# Side-chain swaps in a nanobody against a Chitinophagaceae polyketide cyclase

The target was a Chitinophagaceae protein annotated as "polyketide cyclase / dehydrase and lipid transport", possibly a single domain of it. Its site combined helices and loops, mixing charged and hydrophobic side chains. All structures and binding effects here were predicted by computation, and none should be taken as a measurement.

Target: MKTLLLVLNLSISINRSADDVYAYMANAENLPQWAAGLCTSIQRTNTANVWQINNGEARVRFVEKNKFRIVDHYVRAKPGEKEVYIPIRVIEHDDACEIVFTLFRLPGMTDEEFKKDMGNVQKDLDTIKAIMERKVN

Starting nanobody: EVQLLESGGGLVQPGGSLRLSCAASGRTISKLLVAWFRQAPGKERELVSEILTSGTIKYADSVKGRFTISRDNSKNTLYLQMNSLKPEDTAVYYCNALDVWGNKIQEYWGQGTLVTVSS

Predicted complex (target, then binder):
Amino acid sequence: MKTLLLVLNLSISINRSADDVYAYMANAENLPQWAAGLCTSIQRTNTANVWQINNGEARVRFVEKNKFRIVDHYVRAKPGEKEVYIPIRVIEHDDACEIVFTLFRLPGMTDEEFKKDMGNVQKDLDTIKAIMERKVN
Amino acid sequence: EVQLLESGGGLVQPGGSLRLSCAASGRTISKLLVAWFRQAPGKERELVSEILTSGTIKYADSVKGRFTISRDNSKNTLYLQMNSLKPEDTAVYYCNALDVWGNKIQEYWGQGTLVTVSS
């Protein structure tokens, strides 16, 4: 039985080329810089595009490098659990770009939990913008 | 606390070369997003070159092919090799570093080193 998930698209405009932003985000080793709620540390595994995070059981799988600037990743918090899909696109707009982050409300998530996720994603996008534009406050 | 100290500026004739150094302390330079900026008299500070934590290197169009950014982790030092210098390269050159973790960004600047390219 399938349940339609509540979906929000969060976005941010970045005054930096789409190629530079894509290269930054596609490098999984950068996750601890911007994805604070997900990742405090990251290490390679023996499997291509799969990374161990937080010195524990959690794994993040990135889609392979591609020409479409797709930076989707999949998070498995514990062995045997279903992966959580995190779709991300870097969209070229003239000499700048837009990041689009699709946030799914997971089954059983309260309104407060979902609002917290929204806030965390917004903070992550703001951080990427500050890094890429080198404008720190 | 990160501290950055530039050196290697000076007076040089057109066509000459200089190597700038930026000694970092308080943090391993390989964990920072590092860059060289410059500010010419009467102009805004501009990015010259940068190294991202991925190792990706970028140059301003005006210096491509003439300048080379590098770092030596054993000496915790960032370098800018400047060749084929032109009068328009005259500026104060600044070392810059971002220390980023957990959505927090801390920015550090050196005091600058003057490069003058003139006959």

Numbering runs sequentially along each chain, not by an antibody scheme. Each variant was made from, and compared with, the best design so far, called the template.

## 1. p.Leu98Pro/p.Asn103Asp

In the nanobody's CDR3, Leu98 rested on target Arg134. Asn103 hydrogen-bonded to target Asp124, Thr127 and the backbones of Gln33 and Trp34, and lay against Ala36 and Lys123. The pair was computed to bind far more weakly, with no reliable pose. Aspartate would bring negative charge beside target Asp124, and proline could distort the loop; either might have sufficed.

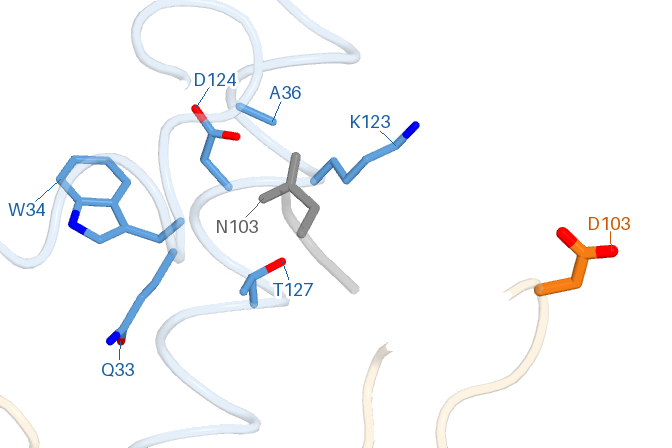
p.Asn103Asp laid onto the template's pose by target Trp34, Asp124 and Thr127, with the old side chain gray, the new orange and target residues blue. The close-ups each come from a single predicted structure, whose polar contacts are dashed; only those that persist from model to model count as bonds in the text.

## 2. p.Ile105Gln

CDR3 Ile105 lay against target Ala130 and Val136. This swap was judged likely to be highly detrimental to binding. The nanobody could not be placed with confidence, probably because a polar amide was a poor match for that hydrophobic patch.

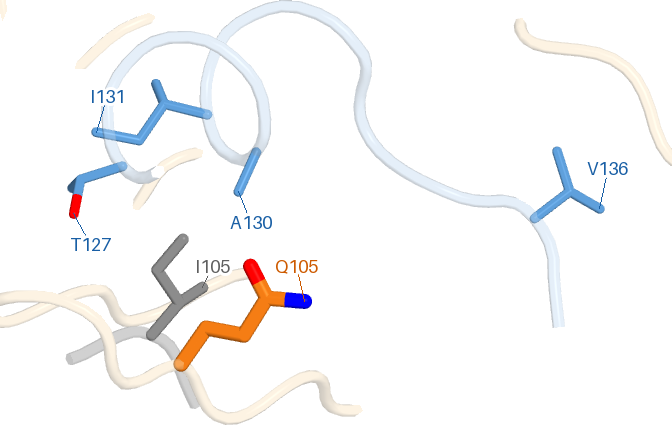
p.Ile105Gln near target Ala130, Ile131 and Val136.

## 3. p.Leu33Arg/p.Asn96Tyr/p.Gly102Pro

CDR1 Leu33 grazed target Gln33, Ile131 and Arg134. In CDR3, Asn96 hydrogen-bonded to target Arg134, and Gly102 paired its backbone with that of target Pro32. The variant was modelled as a severely compromised binder, without a trustworthy pose. Charge repulsion from arginine, crowding by tyrosine and proline's missing backbone NH were all plausible causes.

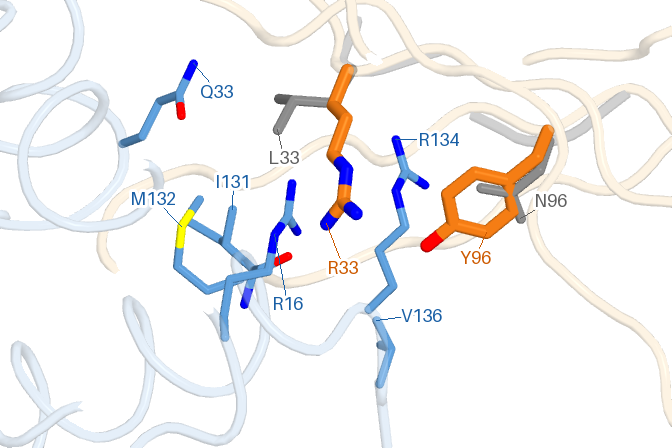
p.Leu33Arg/p.Asn96Tyr laid onto the template's pose near target Gln33, Ile131 and Arg134.

## 4. p.Leu33Ile/p.Ser54Thr/p.Val100Phe

Besides the lightly engaged Leu33, these swaps replaced CDR2 Ser54, which brushed target Asn27 and Asn30, and CDR3 Val100, which sat against target Gln33 and Ile131. In the screen, they were predicted to weaken binding greatly. No convincing complex emerged. Phenylalanine may have overfilled the valine's space, although the subtler swaps could not be excluded.

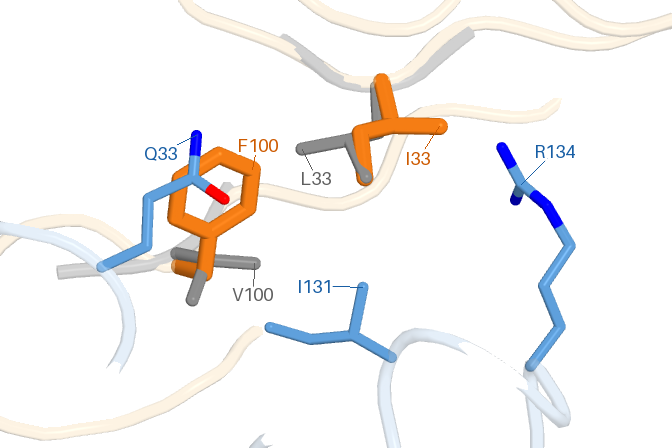
p.Leu33Ile/p.Val100Phe laid onto the template's pose by target Gln33, Ile131 and Arg134.

## 5. p.Ser54Arg/p.Asn103Ile

Nanobody Ser54 made only glancing contact, whereas Asn103 bridged the target's Trp34 backbone to Asp124 and Thr127. The computation gave much weaker binding and an uncertain pose. Isoleucine could not supply the amide's hydrogen bonds, a likely cost, but the bulky arginine may also have interfered.

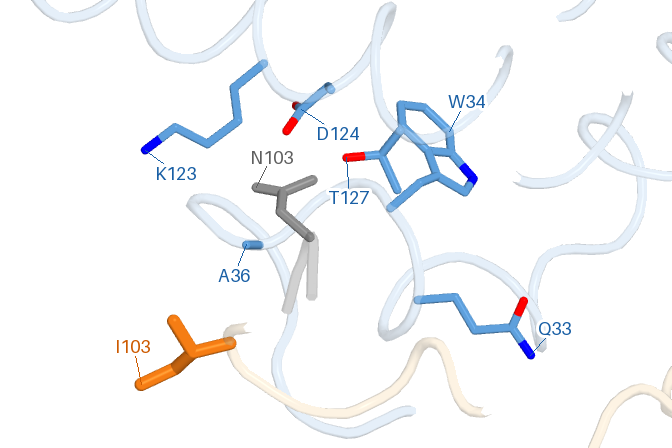
p.Asn103Ile laid onto the template's pose among target Trp34, Asp124 and Thr127.

## 6. p.Ala35Pro

Ala35, at the end of CDR1, just reached target Arg134. Relative to the template, the swap was expected to be very harmful to binding, and the pose was unresolved. So faint a contact hardly explained this; proline perhaps disrupted the nanobody's own β-strand.

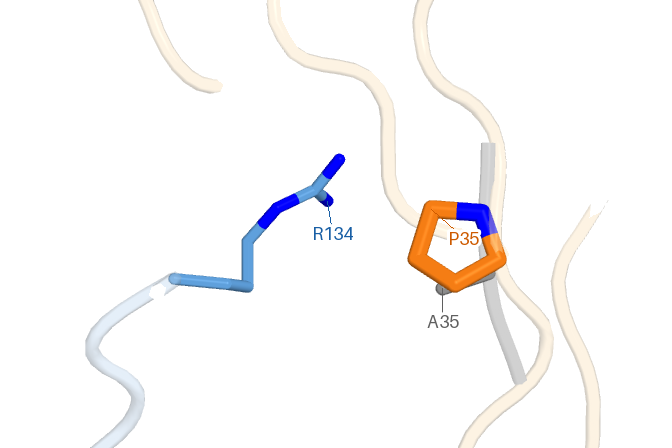
p.Ala35Pro beside target Arg134.

## 7. p.Leu33Phe/p.Leu98Phe

Both nanobody leucines bordered target Arg134, Leu33 loosely and Leu98 closely. In the model, this variant behaved as a far poorer binder, with no dependable placement. Two new rings may have crowded that corner, but their separate effects were unknown.

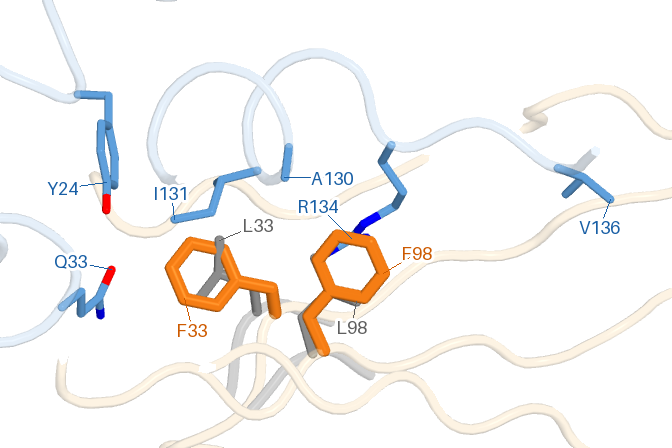
p.Leu33Phe/p.Leu98Phe near target Tyr24, Ile131 and Arg134.

## 8. p.Trp101Pro

CDR3 Trp101 leaned on target Thr40. The swap was predicted to weaken binding sharply, and no credible pose was found. Proline removed the broad indole and probably also constrained the backbone just before nanobody Gly102 and Asn103, which both bonded to the target's main chain.

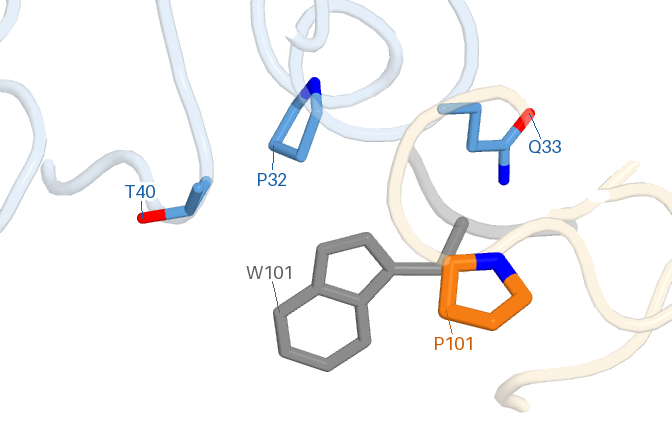
p.Trp101Pro near target Pro32, Gln33 and Thr40.

## 9. p.Leu33Phe/p.Thr56Ser/p.Gln106Thr

Nanobody Leu33 skimmed target Gln33, Ile131 and Arg134, while CDR2 Thr56 and CDR3 Gln106 had no lasting target contact. Binding was computed to be tighter, and this variant became the template.

Phe33 packed against target Tyr24, Gln33 and Ile131, and its backbone hydrogen-bonded to Arg134. Ser56 lightly touched target Asp20, and Thr106 remained out of contact. The ring plausibly filled space that leucine had left, though it was not tested alone. Its acceptance here cast suspicion on Phe98 in variant 7.

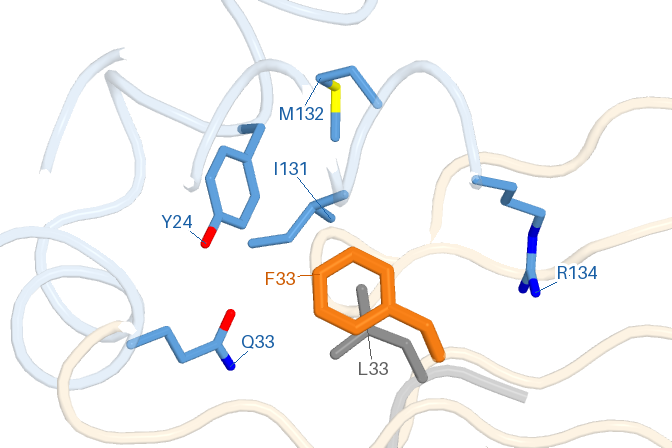
p.Leu33Phe among target Tyr24, Gln33, Ile131 and Arg134.

## 10. p.Trp101Gln

In this template, nanobody Trp101 covered target Pro32 and Thr40 and hydrogen-bonded to the Thr40 backbone. The swap was rated as likely detrimental to binding.

Gln101 only grazed target Pro32 and Gln33. Nanobody Asn103 gained contacts with target Trp34 and the Ala36 backbone, apparently too little to compensate. Together with the proline result, this suggested that the indole itself mattered.

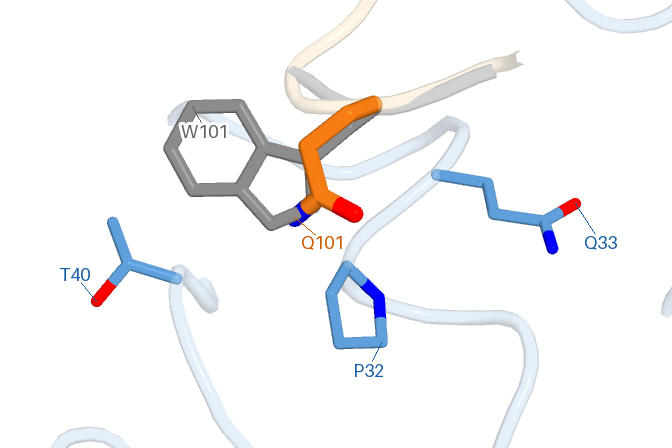
p.Trp101Gln beside target Pro32, Gln33 and Thr40.

## 11. p.Phe33Trp/p.Leu98Arg

Nanobody Phe33 nestled against target Tyr24, Gln33 and Ile131, and Leu98 against Arg134 and Val136. The variant was modelled as a badly compromised binder, lacking a settled pose. Tryptophan may have been too large, and arginine would have put positive charge next to target Arg134.

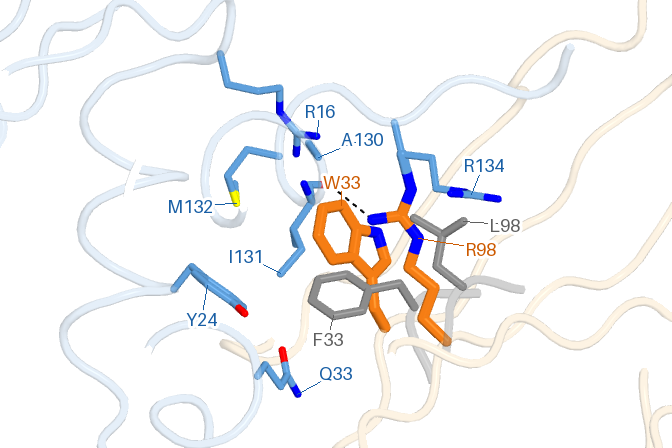
p.Phe33Trp/p.Leu98Arg near target Tyr24, Ile131 and Arg134.

## 12. p.Leu98Val/p.Trp101Leu/p.Ile105Gln

In CDR3, Leu98 touched target Arg134 and Val136; Trp101 touched Pro32 and Thr40; and Ile105 touched Ala130, Ile131 and Val136. The screen predicted a steep loss of binding, with no clear pose. Gln105 had already been damaging alone, so little could be inferred about the other swaps.

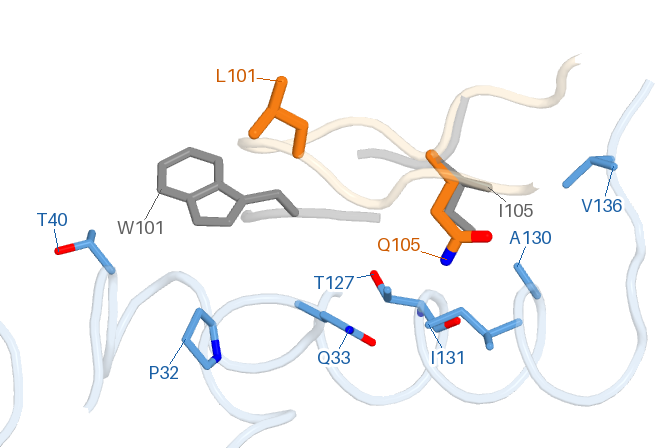
p.Trp101Leu/p.Ile105Gln laid onto the template's pose near target Pro32, Thr40, Ile131 and Val136.

## 13. p.Thr28Pro/p.Lys58Arg

CDR1 Thr28 made no persistent target contact, and CDR2 Lys58 formed a salt bridge with target Asp20. The pair was computed to bind more tightly and was carried forward.

Pro28 stayed clear of the target. Arg58 gave up the salt bridge and packed against target Arg16 despite their like charges, while nanobody Leu52 gained contact with target Asp20 and Met132. Arginines can stack through their flat guanidinium groups, and proline might have stiffened CDR1, but neither swap could be credited separately.

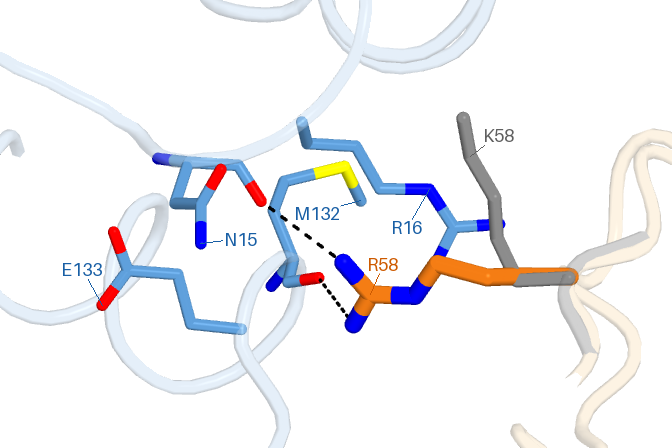
p.Lys58Arg, with the old binder laid onto the new pose, near target Arg16 and Met132.

## 14. p.Leu52Thr

CDR2 Leu52 now pressed against target Arg16, Asp20 and Met132. Relative to the template, this swap was predicted to benefit binding, and it was kept.

Thr52 merely brushed target Arg16. Nanobody Phe33 gained packing on target Met132, Thr53 a hydrogen bond to Asn30, and Ser54 contact with Ala23. Lost were hydrogen bonds from the Phe33 backbone to target Arg134 and from Ser56 to Asp20, along with Ile105's contact with Ala130. The smaller, polar side chain may have suited its charged surroundings and let its neighbours settle closer.

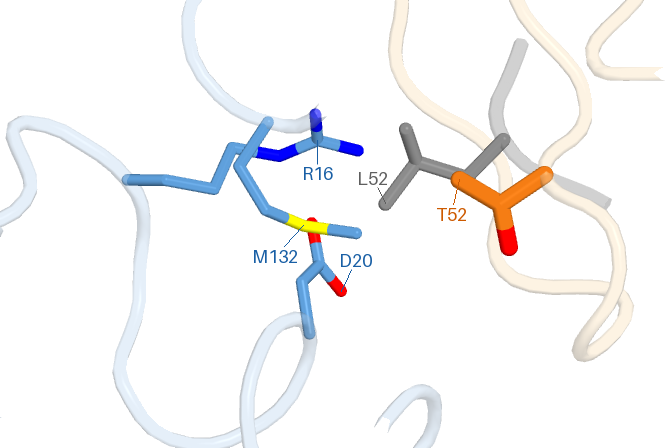
p.Leu52Thr beside target Arg16, Asp20 and Met132.

## 15. p.Leu98Glu/p.Ile105Thr

Nanobody Leu98 lay on target Arg134 and Val136, and Ile105 on Ile131 and Val136. In the model, the variant behaved as a much weaker binder and could not be positioned reliably. Glutamate might have paired with target Arg134, but both swaps reduced the hydrophobic cover over Val136, which probably mattered more.

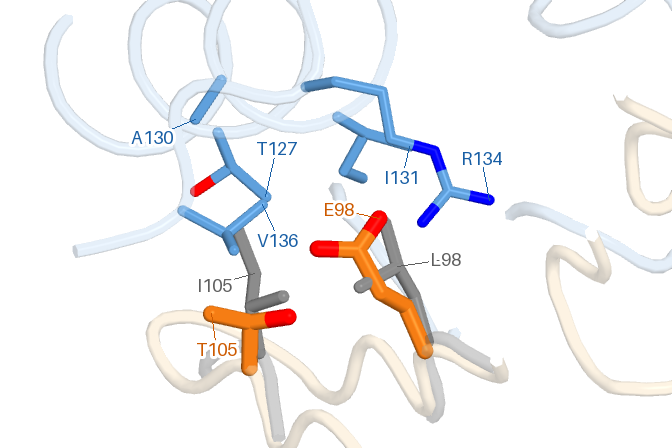
p.Leu98Glu/p.Ile105Thr laid onto the template's pose near target Ile131, Arg134 and Val136.

## 16. p.Phe33Leu/p.Arg58Lys

These swaps restored starting residues. Nanobody Phe33 had contacted target Tyr24, Ile131 and Met132, while Arg58 lay on Arg16 and hydrogen-bonded to the Met132 backbone. The reversion was predicted to weaken binding greatly.

Leu33 made only a backbone hydrogen bond to target Arg134. Lys58, though near target Arg16, regained the Asp20 salt bridge. Nanobody Ile105 reached target Thr127, but Ser54, Leu98 and Gly102 lost contacts with target Ala23, Val136 and Gln33, respectively. The phenylalanine and arginine together thus seemed worth more than the recovered bonds.

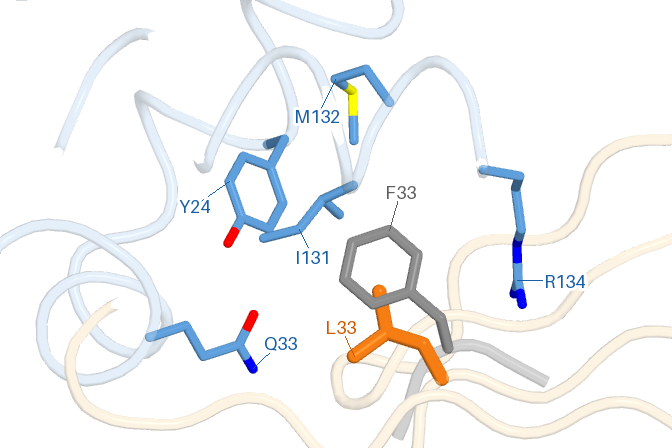
p.Phe33Leu among target Tyr24, Ile131, Met132 and Arg134.

## What the predictions favored

Variant 14 was the best overall, carrying p.Thr28Pro/p.Leu33Phe/p.Leu52Thr/p.Thr56Ser/p.Lys58Arg/p.Gln106Thr. It was predicted to bind far better than the start, through a confidently modelled interface.

Final nanobody: EVQLLESGGGLVQPGGSLRLSCAASGRPISKLFVAWFRQAPGKERELVSEITTSGSIRYADSVKGRFTISRDNSKNTLYLQMNSLKPEDTAVYYCNALDVWGNKITEYWGQGTLVTVSS

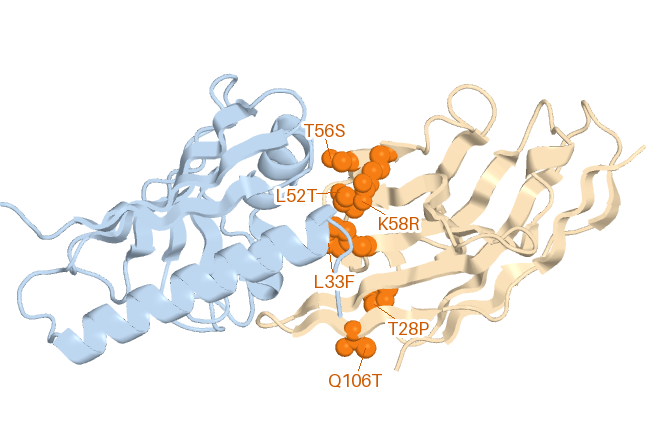
The final complex, with the target pale blue, the nanobody pale orange and side chains differing from the start as orange spheres.

The predictions favored hydrophobic cover for target Tyr24, Ile131, Met132 and Val136, supplied by nanobody Phe33, Leu98, Val100 and Ile105, and the large indole of Trp101 over target Pro32 and Thr40. Nanobody Gly102 and Asn103 paired with the target backbone, and the Asn103 amide also reached target Asp124 and Thr127. In CDR2, the models preferred a small polar residue at 52 and, less certainly, arginine at 58. Nanobody Glu50, never varied, offered an acid to target Arg16 and Arg134, while Asn96 hydrogen-bonded to the latter.

The clearest things to avoid were proline at nanobody position 35, proline or glutamine at 101, and glutamine at 105. Every variant altering Leu98 or Asn103 also fared far worse, though always alongside other swaps, so the predictions favored leaving both in place.